The starting design is an 89-residue minibinder, a small helical protein made to sit on the surface of RlpA, a probable endolytic peptidoglycan transglycosylase from Actinomycetota, an enzyme type that cuts the glycan strands of the bacterial cell wall. The chain shown may be one domain of the full protein.

Target, RlpA: MRDIKGGRGTQKSITETTDRTIPAPGQLLDRVPNMPPLSDFERTGISFSGYTTSYGAEFHGKPTASGVIFNMYDYTSAHRTLPFGTWLLVTLNGRQVIVQVNDRGPFVPGRVLDLSQRAAEAIGLSGVRWTEFEVLVPRGG

Starting design: QKFVTAEEFEEAIEKLEEAIEELKKGVTKKHLKELPPAMSRLDIYYYQFVQQGKGDNKELARKFIKLEEEFGRLFLAAAAALADDDDDQ

Two binder helices faced the target. On helix 2, K29 hydrogen-bonded to the backbone of target T44 and lay against I46, which L32 also touched. K33 met S47, P36 and P37 covered F48, M39 touched T81, and S40 and D43 lay on R80. On helix 3, E68 formed a salt bridge with R104, F75 sat on target L82, L76 reached P83 and T86, A80 met V137, and A83 met T44. Binder D84 lay close to target E42, two like charges side by side.

All structures and outcomes here are computed, not measured: they are what a structure prediction model expects, and real binding may differ. Each variant is compared with the reference, the best design so far, which at first is the starting design.

### Variant 1: K29L + L76G

The first variant changed both helices. K29 supplied the hydrogen bond to the backbone of T44 and packed on I46, while L76 covered P83 and T86. Predicted binding was much weaker, and the reference stayed as it was. The model settled on no reliable placement, so new contacts cannot be read. Both substitutions removed something useful: leucine cannot make lysine's hydrogen bond, and glycine has no side chain to cover P83. Their shares cannot be separated.

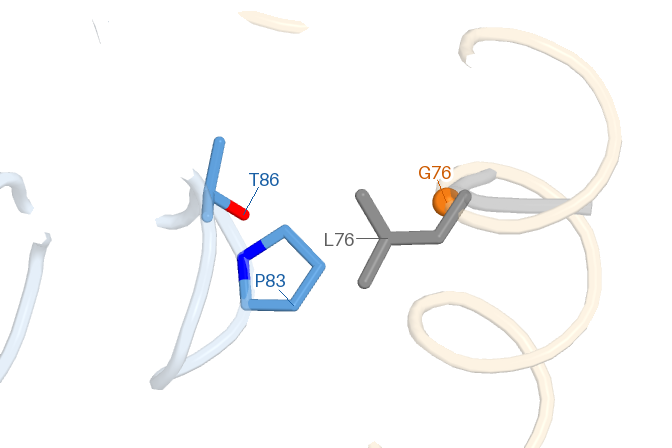
L76G, with the old side chain in gray, the new one in orange and target residues P83 and T86 in blue, the variant laid onto the earlier design's pose. Each close-up shows one of several predicted models, with close polar atoms joined by dashes; some don't hold up in repeat predictions, and the text doesn't count them.

### Variant 2: G72V + F75W

Both substitutions fell on helix 3. G72 only grazed P83, whereas F75 packed on target L82. The variant was predicted to impair binding, and the reference was kept. No dependable pose emerged, so the contacts do not show why. Both new side chains are larger than the old ones, and a lack of room is one possible reason.

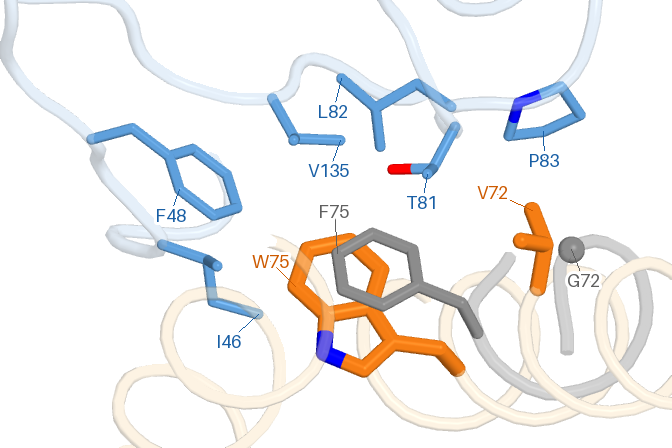
F75W and G72V, with target residues I46, F48, T81, L82, P83 and V135.

### Variant 3: P36V + D43A

On helix 2, P36 packed on F48 and D43 packed on R80. With both replaced, the modelled interface improved greatly, and this variant became the reference. V36 still covered F48 and A43 still touched R80, but the binder shifted: F75 gained contact with P83, while P37 lost F48. Valine keeps a nonpolar surface against F48 without proline's constraints on a helix, which may have helped. The contacts do not explain any benefit from D43A, which gave up a negative charge beside a positive arginine.

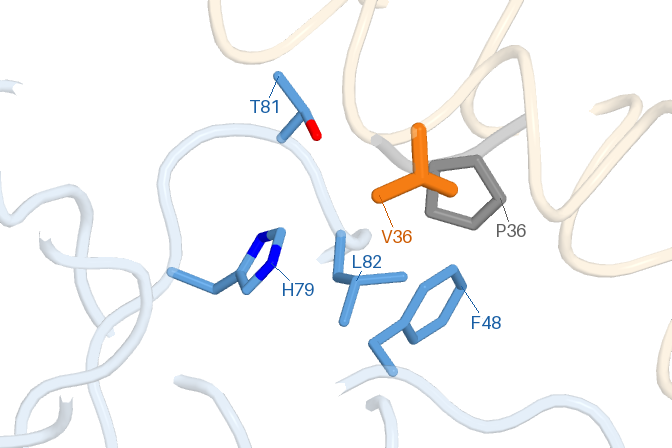
P36V, with target residues F48, H79, T81 and L82.

### Variant 4: P37N + I44F

In the new reference P37 had no steady contact with the target, and I44 packed on R80. Predicted binding became stronger with these two substitutions, which were carried forward together. N37 merely grazed F48. F44 kept R80 and added F107 and P109, a gain that fits the broad, flat surface of an aromatic ring. The pose also moved, so that K33 hydrogen-bonded to the backbone of S47 while A43 lost its packing on R80. The pair was not tested separately.

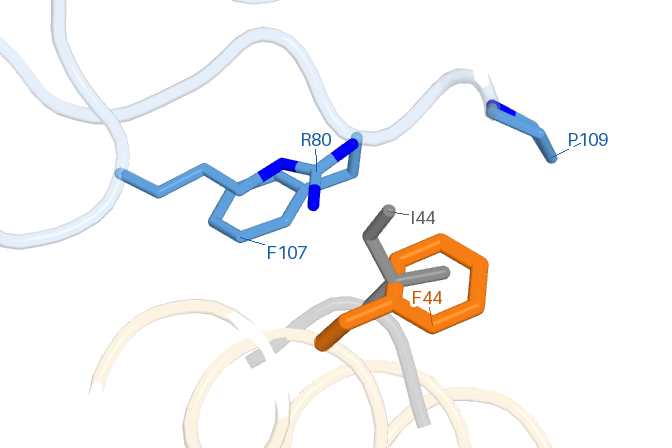
I44F, with target residues R80, F107 and P109.

### Variant 5: K29N + L32D

K29 now packed on G45 and I46, and L32, one helical turn on, also lay against I46. Replacing both was predicted to impair binding severely, so the reference did not change. The model found no trustworthy placement. A likely reason is polarity: asparagine is shorter than lysine, and aspartate puts a charge where a nonpolar side chain had met isoleucine.

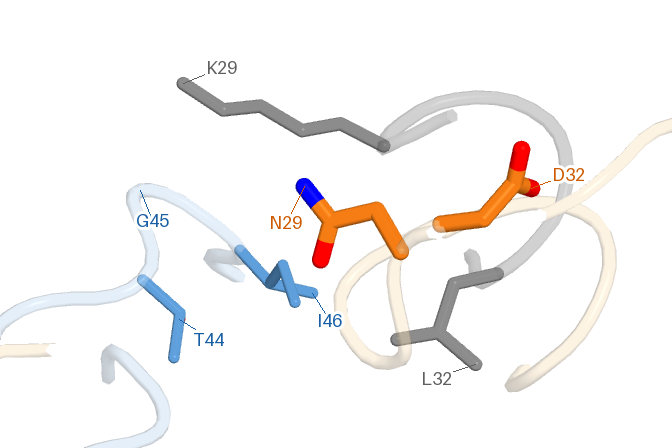
K29N and L32D, with target residues T44, G45 and I46, the variant laid onto the earlier design's pose.

### Variant 6: K29Y + A79D

K29 was changed again, this time to an aromatic residue, together with A79 on helix 3, which lay lightly against T44, I46, V135 and V137. The modelled interface deteriorated sharply, and the reference stood. Once more no pose could be relied on. Aspartate's charge suits these largely nonpolar neighbors poorly, though K29Y may have contributed as much.

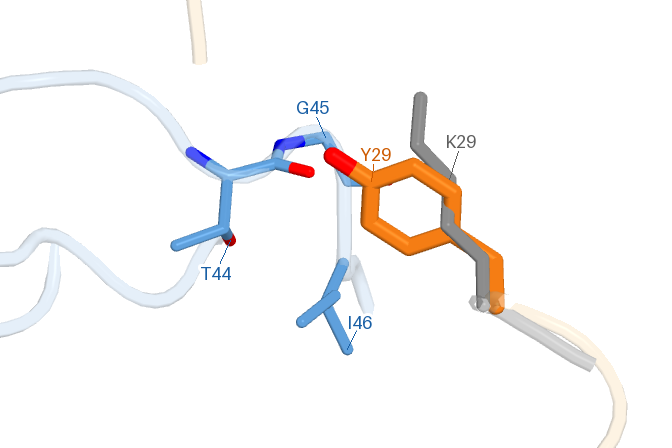
K29Y, with target residues T44, G45 and I46, the variant laid onto the earlier design's pose.

### Variant 7: L32G + L76Y

L32 packed on I46 and L76 on P83. This variant was predicted to bind far more weakly, and it was set aside. Y76 nevertheless looked well placed: it touched G26 and P83 and hydrogen-bonded to T86, at both its backbone and its side chain. G32, by contrast, had little left to offer I46. The loss of leucine's nonpolar surface may have outweighed the new bonds, but the pair leaves this open.

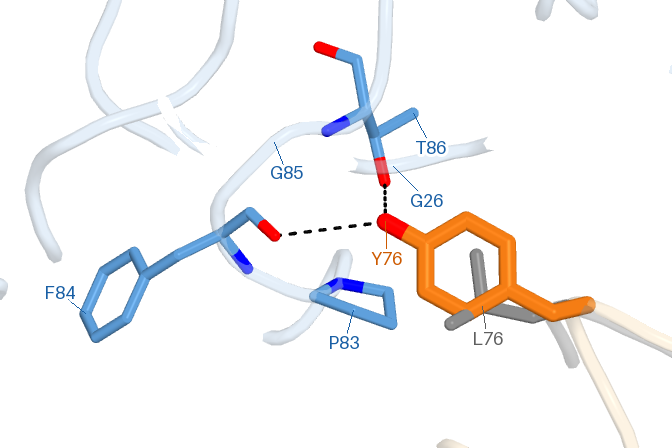
L76Y, with target residues G26, P83, F84, G85 and T86.

### Variant 8: F71G + L76Y

Here the same tyrosine was paired with a change at F71, whose ring packed on T81. Predicted binding was again much weaker, and the reference remained. Y76 packed on P25, P83 and T86 and repeated its hydrogen bonds to T86, but G71 had no steady contact. The pose shifted, and binder L82 came away from target I46. Glycine's missing side chain is a plausible cause, though L76Y was present in both this variant and the previous one.

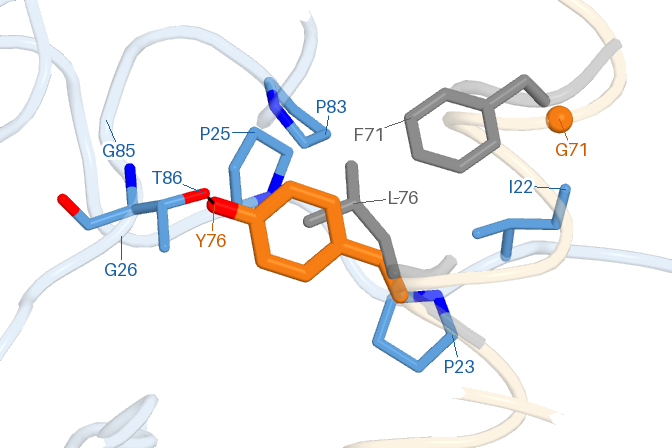
L76Y and F71G, with target residues I22, P23, P25, G26, P83, G85 and T86, the old binder laid onto the new pose.

### Variant 9: F75L + L76F

These neighboring substitutions moved the aromatic ring along by one position. F75 had packed on L82, P83, T86 and V135 of the target, and L76 on P83. The result was a large predicted loss of binding, and the reference was kept. F76 touched many residues, from P23, A24 and P25 to P83, T86, V135 and V137, but L75 only brushed L82 and P83. As the binder shifted, K24 and V27 gained I14 and A79 gained T44, while K29 lost G45 and K33 lost both F48 and its hydrogen bond to S47. Leucine's smaller surface may fill the site of F75 less well.

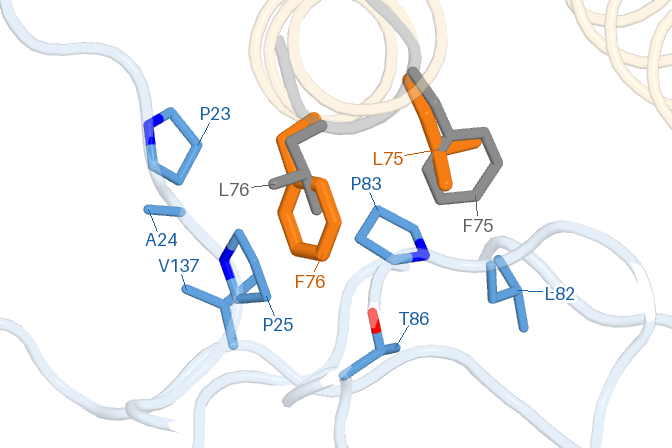
L76F and F75L, with target residues P23, A24, P25, L82, P83, T86 and V137, the old binder laid onto the new pose.

### Variant 10: E68Q + F71H

E68 held its salt bridge with R104, and F71 packed on T81. With both replaced, the modelled interface deteriorated, though less drastically than in many other variants, and the reference held. H71 still packed on T81. Q68 made only light contact with R80, T81 and R104, as expected of a neutral side chain that cannot form a salt bridge. The pose shifted too, bringing L76 against D19 and I22, so the loss cannot be assigned to E68Q alone.

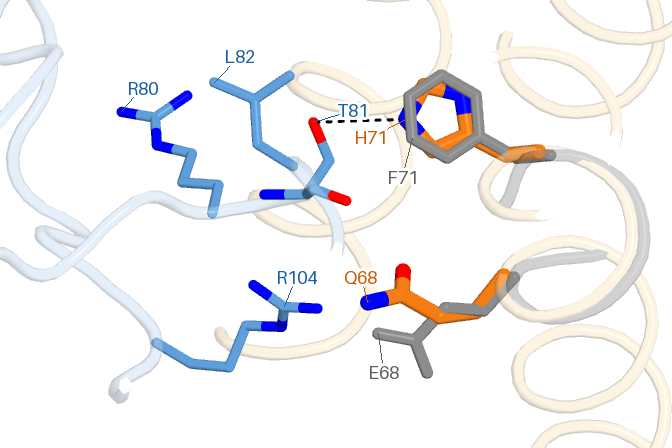
E68Q and F71H, with target residues R80, T81, L82 and R104, the old binder laid onto the new pose.

### Variant 11: A43M + F75M

A43 lay lightly near R80, T81 and F107, and F75 filled the space between L82, P83, T86 and V135. Putting methionine at both positions was predicted to weaken binding greatly, so neither substitution was carried forward. No reliable pose was available to show where the new side chains went. Methionine is nonpolar but lacks the flat ring of phenylalanine, which may matter at position 75. The added bulk at 43 is another candidate.

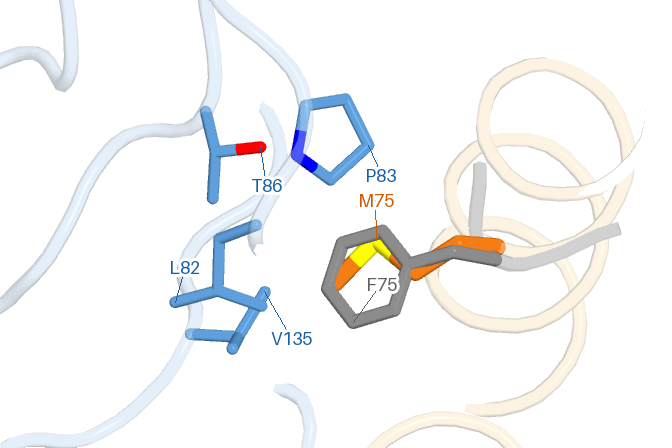
F75M, with target residues L82, P83, T86 and V135.

### Variant 12: F44W + A79Y

F44 packed on R80, F107 and P109, while A79 sat lightly among T44, I46, V135 and V137. The variant was predicted to bind much more weakly, leaving the reference in place. W44 kept all three contacts of F44, and Y79 packed on T44 and V137. The binder had moved, however: V27 and A81 met K12 and L76 met P25, while K29 lost G45, and L32 and binder L82 lost I46. Tyrosine's bulk in place of a small alanine may have caused the shift, but F44W was not tested alone.

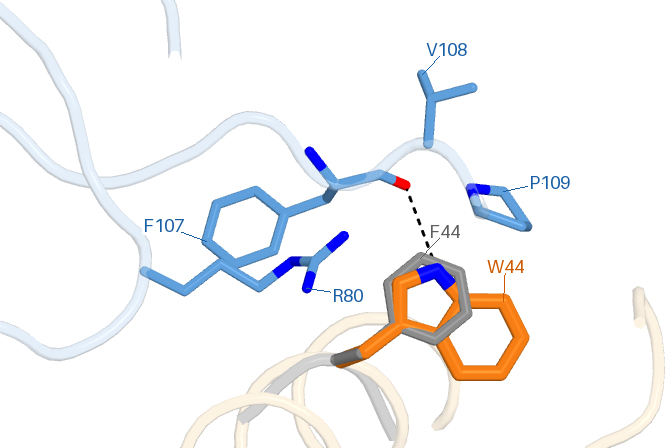
F44W, with target residues R80, F107, V108 and P109, the old binder laid onto the new pose.

### Variant 13: F71E + A79V

F71 still packed on T81 in the reference, and A79 still had its light contacts with T44, I46, V135 and V137. Substituting both led to a severe predicted loss, and the reference was unchanged. The model gave no pose firm enough to interpret. Glutamate replaces an aromatic surface with a charge, a likely handicap, while valine adds only modest bulk at 79.

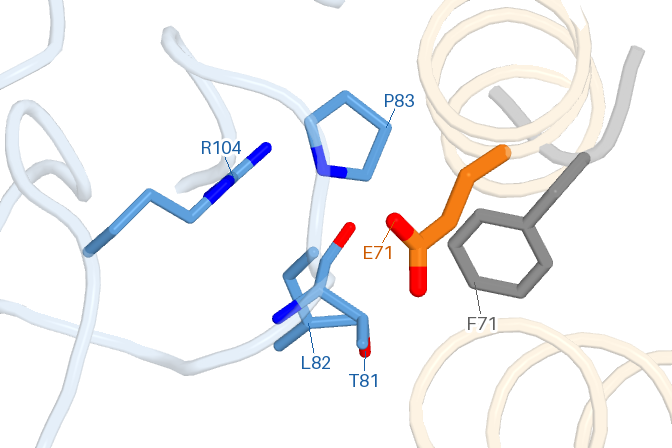
F71E, with target residues T81, L82, P83 and R104, the variant laid onto the earlier design's pose.

### Variant 14: K29Y + V36W

This variant put large aromatic residues at two helix 2 positions: K29, on G45 and I46, and V36, on F48 and target L82. Predicted binding fell heavily, and the reference stayed. No placement was certain. Tryptophan is nonpolar enough for F48 but far larger than valine, so crowding is a reasonable guess, with K29Y equally open to blame.

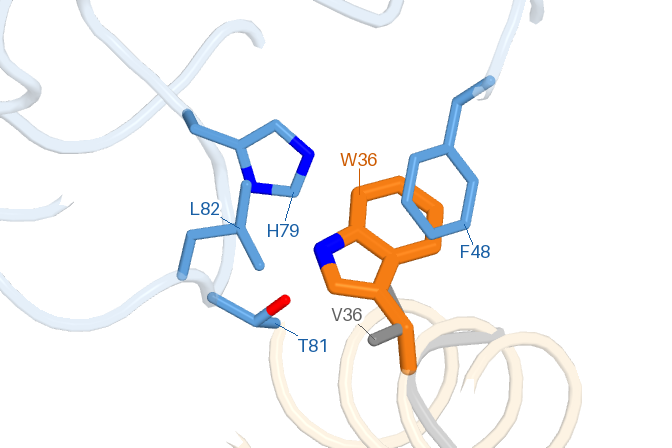
V36W, with target residues F48, H79, T81 and L82, the variant laid onto the earlier design's pose.

### Variant 15: S40N + A80I

S40 hydrogen-bonded to R80, and A80 just reached V137. Together the two substitutions were predicted to improve binding, and the variant became the reference. N40 hydrogen-bonded to T81 instead, and I80 packed on P25, where its larger nonpolar side chain offers more surface than alanine's. L76 also moved from P83 to P25, and L32 lost its packing on I46. Which substitution mattered more is unknown.

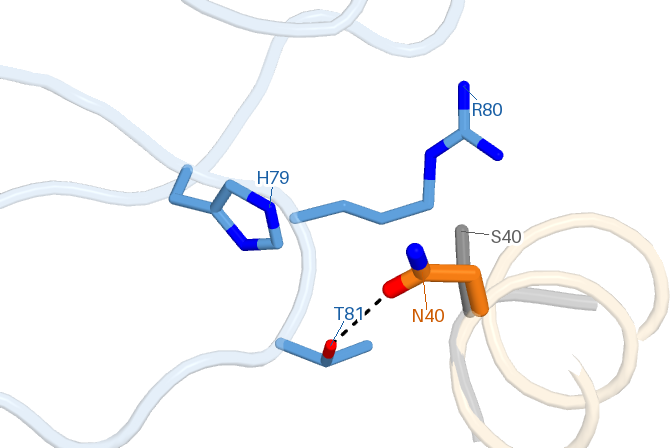
S40N, with target residues H79, R80 and T81.

### Variant 16: K29L + M39Y

K29 packed on G45 and I46, and M39 on T81. Changing both brought a large predicted loss of binding, and the reference was retained. Without a settled pose, the contacts cannot explain it. Leucine could still offer I46 a nonpolar surface but lacks lysine's length and charge; the effect of tyrosine at 39 is not isolated.

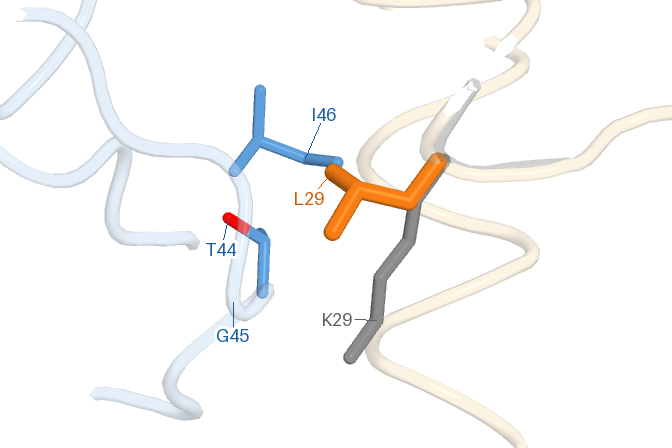
K29L, with target residues T44, G45 and I46, the variant laid onto the earlier design's pose.

### Variant 17: K2I + K54S

Both lysines lay in loops, and neither had steady contact with the target. Predicted binding was essentially unchanged, and the reference was kept. I2 and S54 made no steady contact either, which fits the lack of effect.

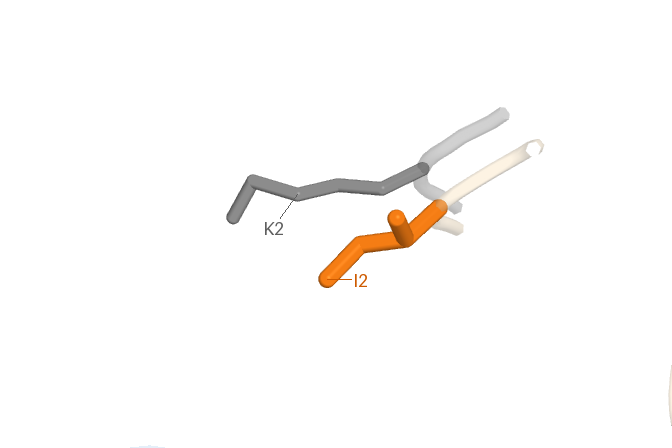
K2I, with no target residue close enough to be drawn.

### The final design

The best design overall was variant 15, which carried P36V, P37N, S40N, D43A, I44F and A80I. Its predicted binding was much stronger than that of the starting design.

Final design: QKFVTAEEFEEAIEKLEEAIEELKKGVTKKHLKELVNAMNRLAFYYYQFVQQGKGDNKELARKFIKLEEEFGRLFLAAAIALADDDDDQ

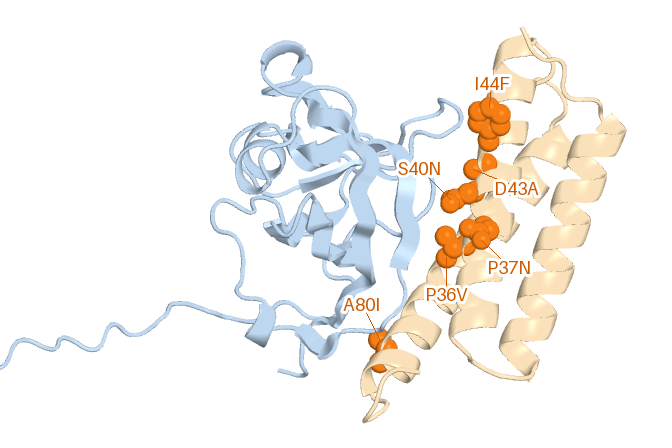
The whole final complex, with the target in pale blue, the binder in pale orange and the side chains that differ from the start as orange spheres.

### What this target wants from a binder

The predictions favor two helices that present mostly nonpolar side chains, with a few well-placed polar ones. On helix 2, lysine at 29 is the safest choice beside G45 and I46: leucine, asparagine and tyrosine all accompanied large losses, though always with a partner. K33 adds a hydrogen bond to the backbone of S47. Position 36 suits a modest nonpolar residue such as valine against F48, and 44 an aromatic one against R80, F107 and P109. Alanine at 43 and asparagine at 40 belong to improved designs, but their own effects were not isolated.

On helix 3, phenylalanine is favored at 75, where tryptophan, leucine and methionine all came with losses, and at 71, where glycine, glutamate and histidine did. Leucine is best kept at 76, since even a tyrosine that hydrogen-bonded to T86 appeared only in weaker variants. Position 79 should stay small, and isoleucine at 80 can cover P25.

What to avoid, on these predictions, is charge or glycine in the nonpolar contacts, and extra bulk where the helices already fit closely. New contacts alone are a poor guide, because several variants gained them while the rest of the interface slipped.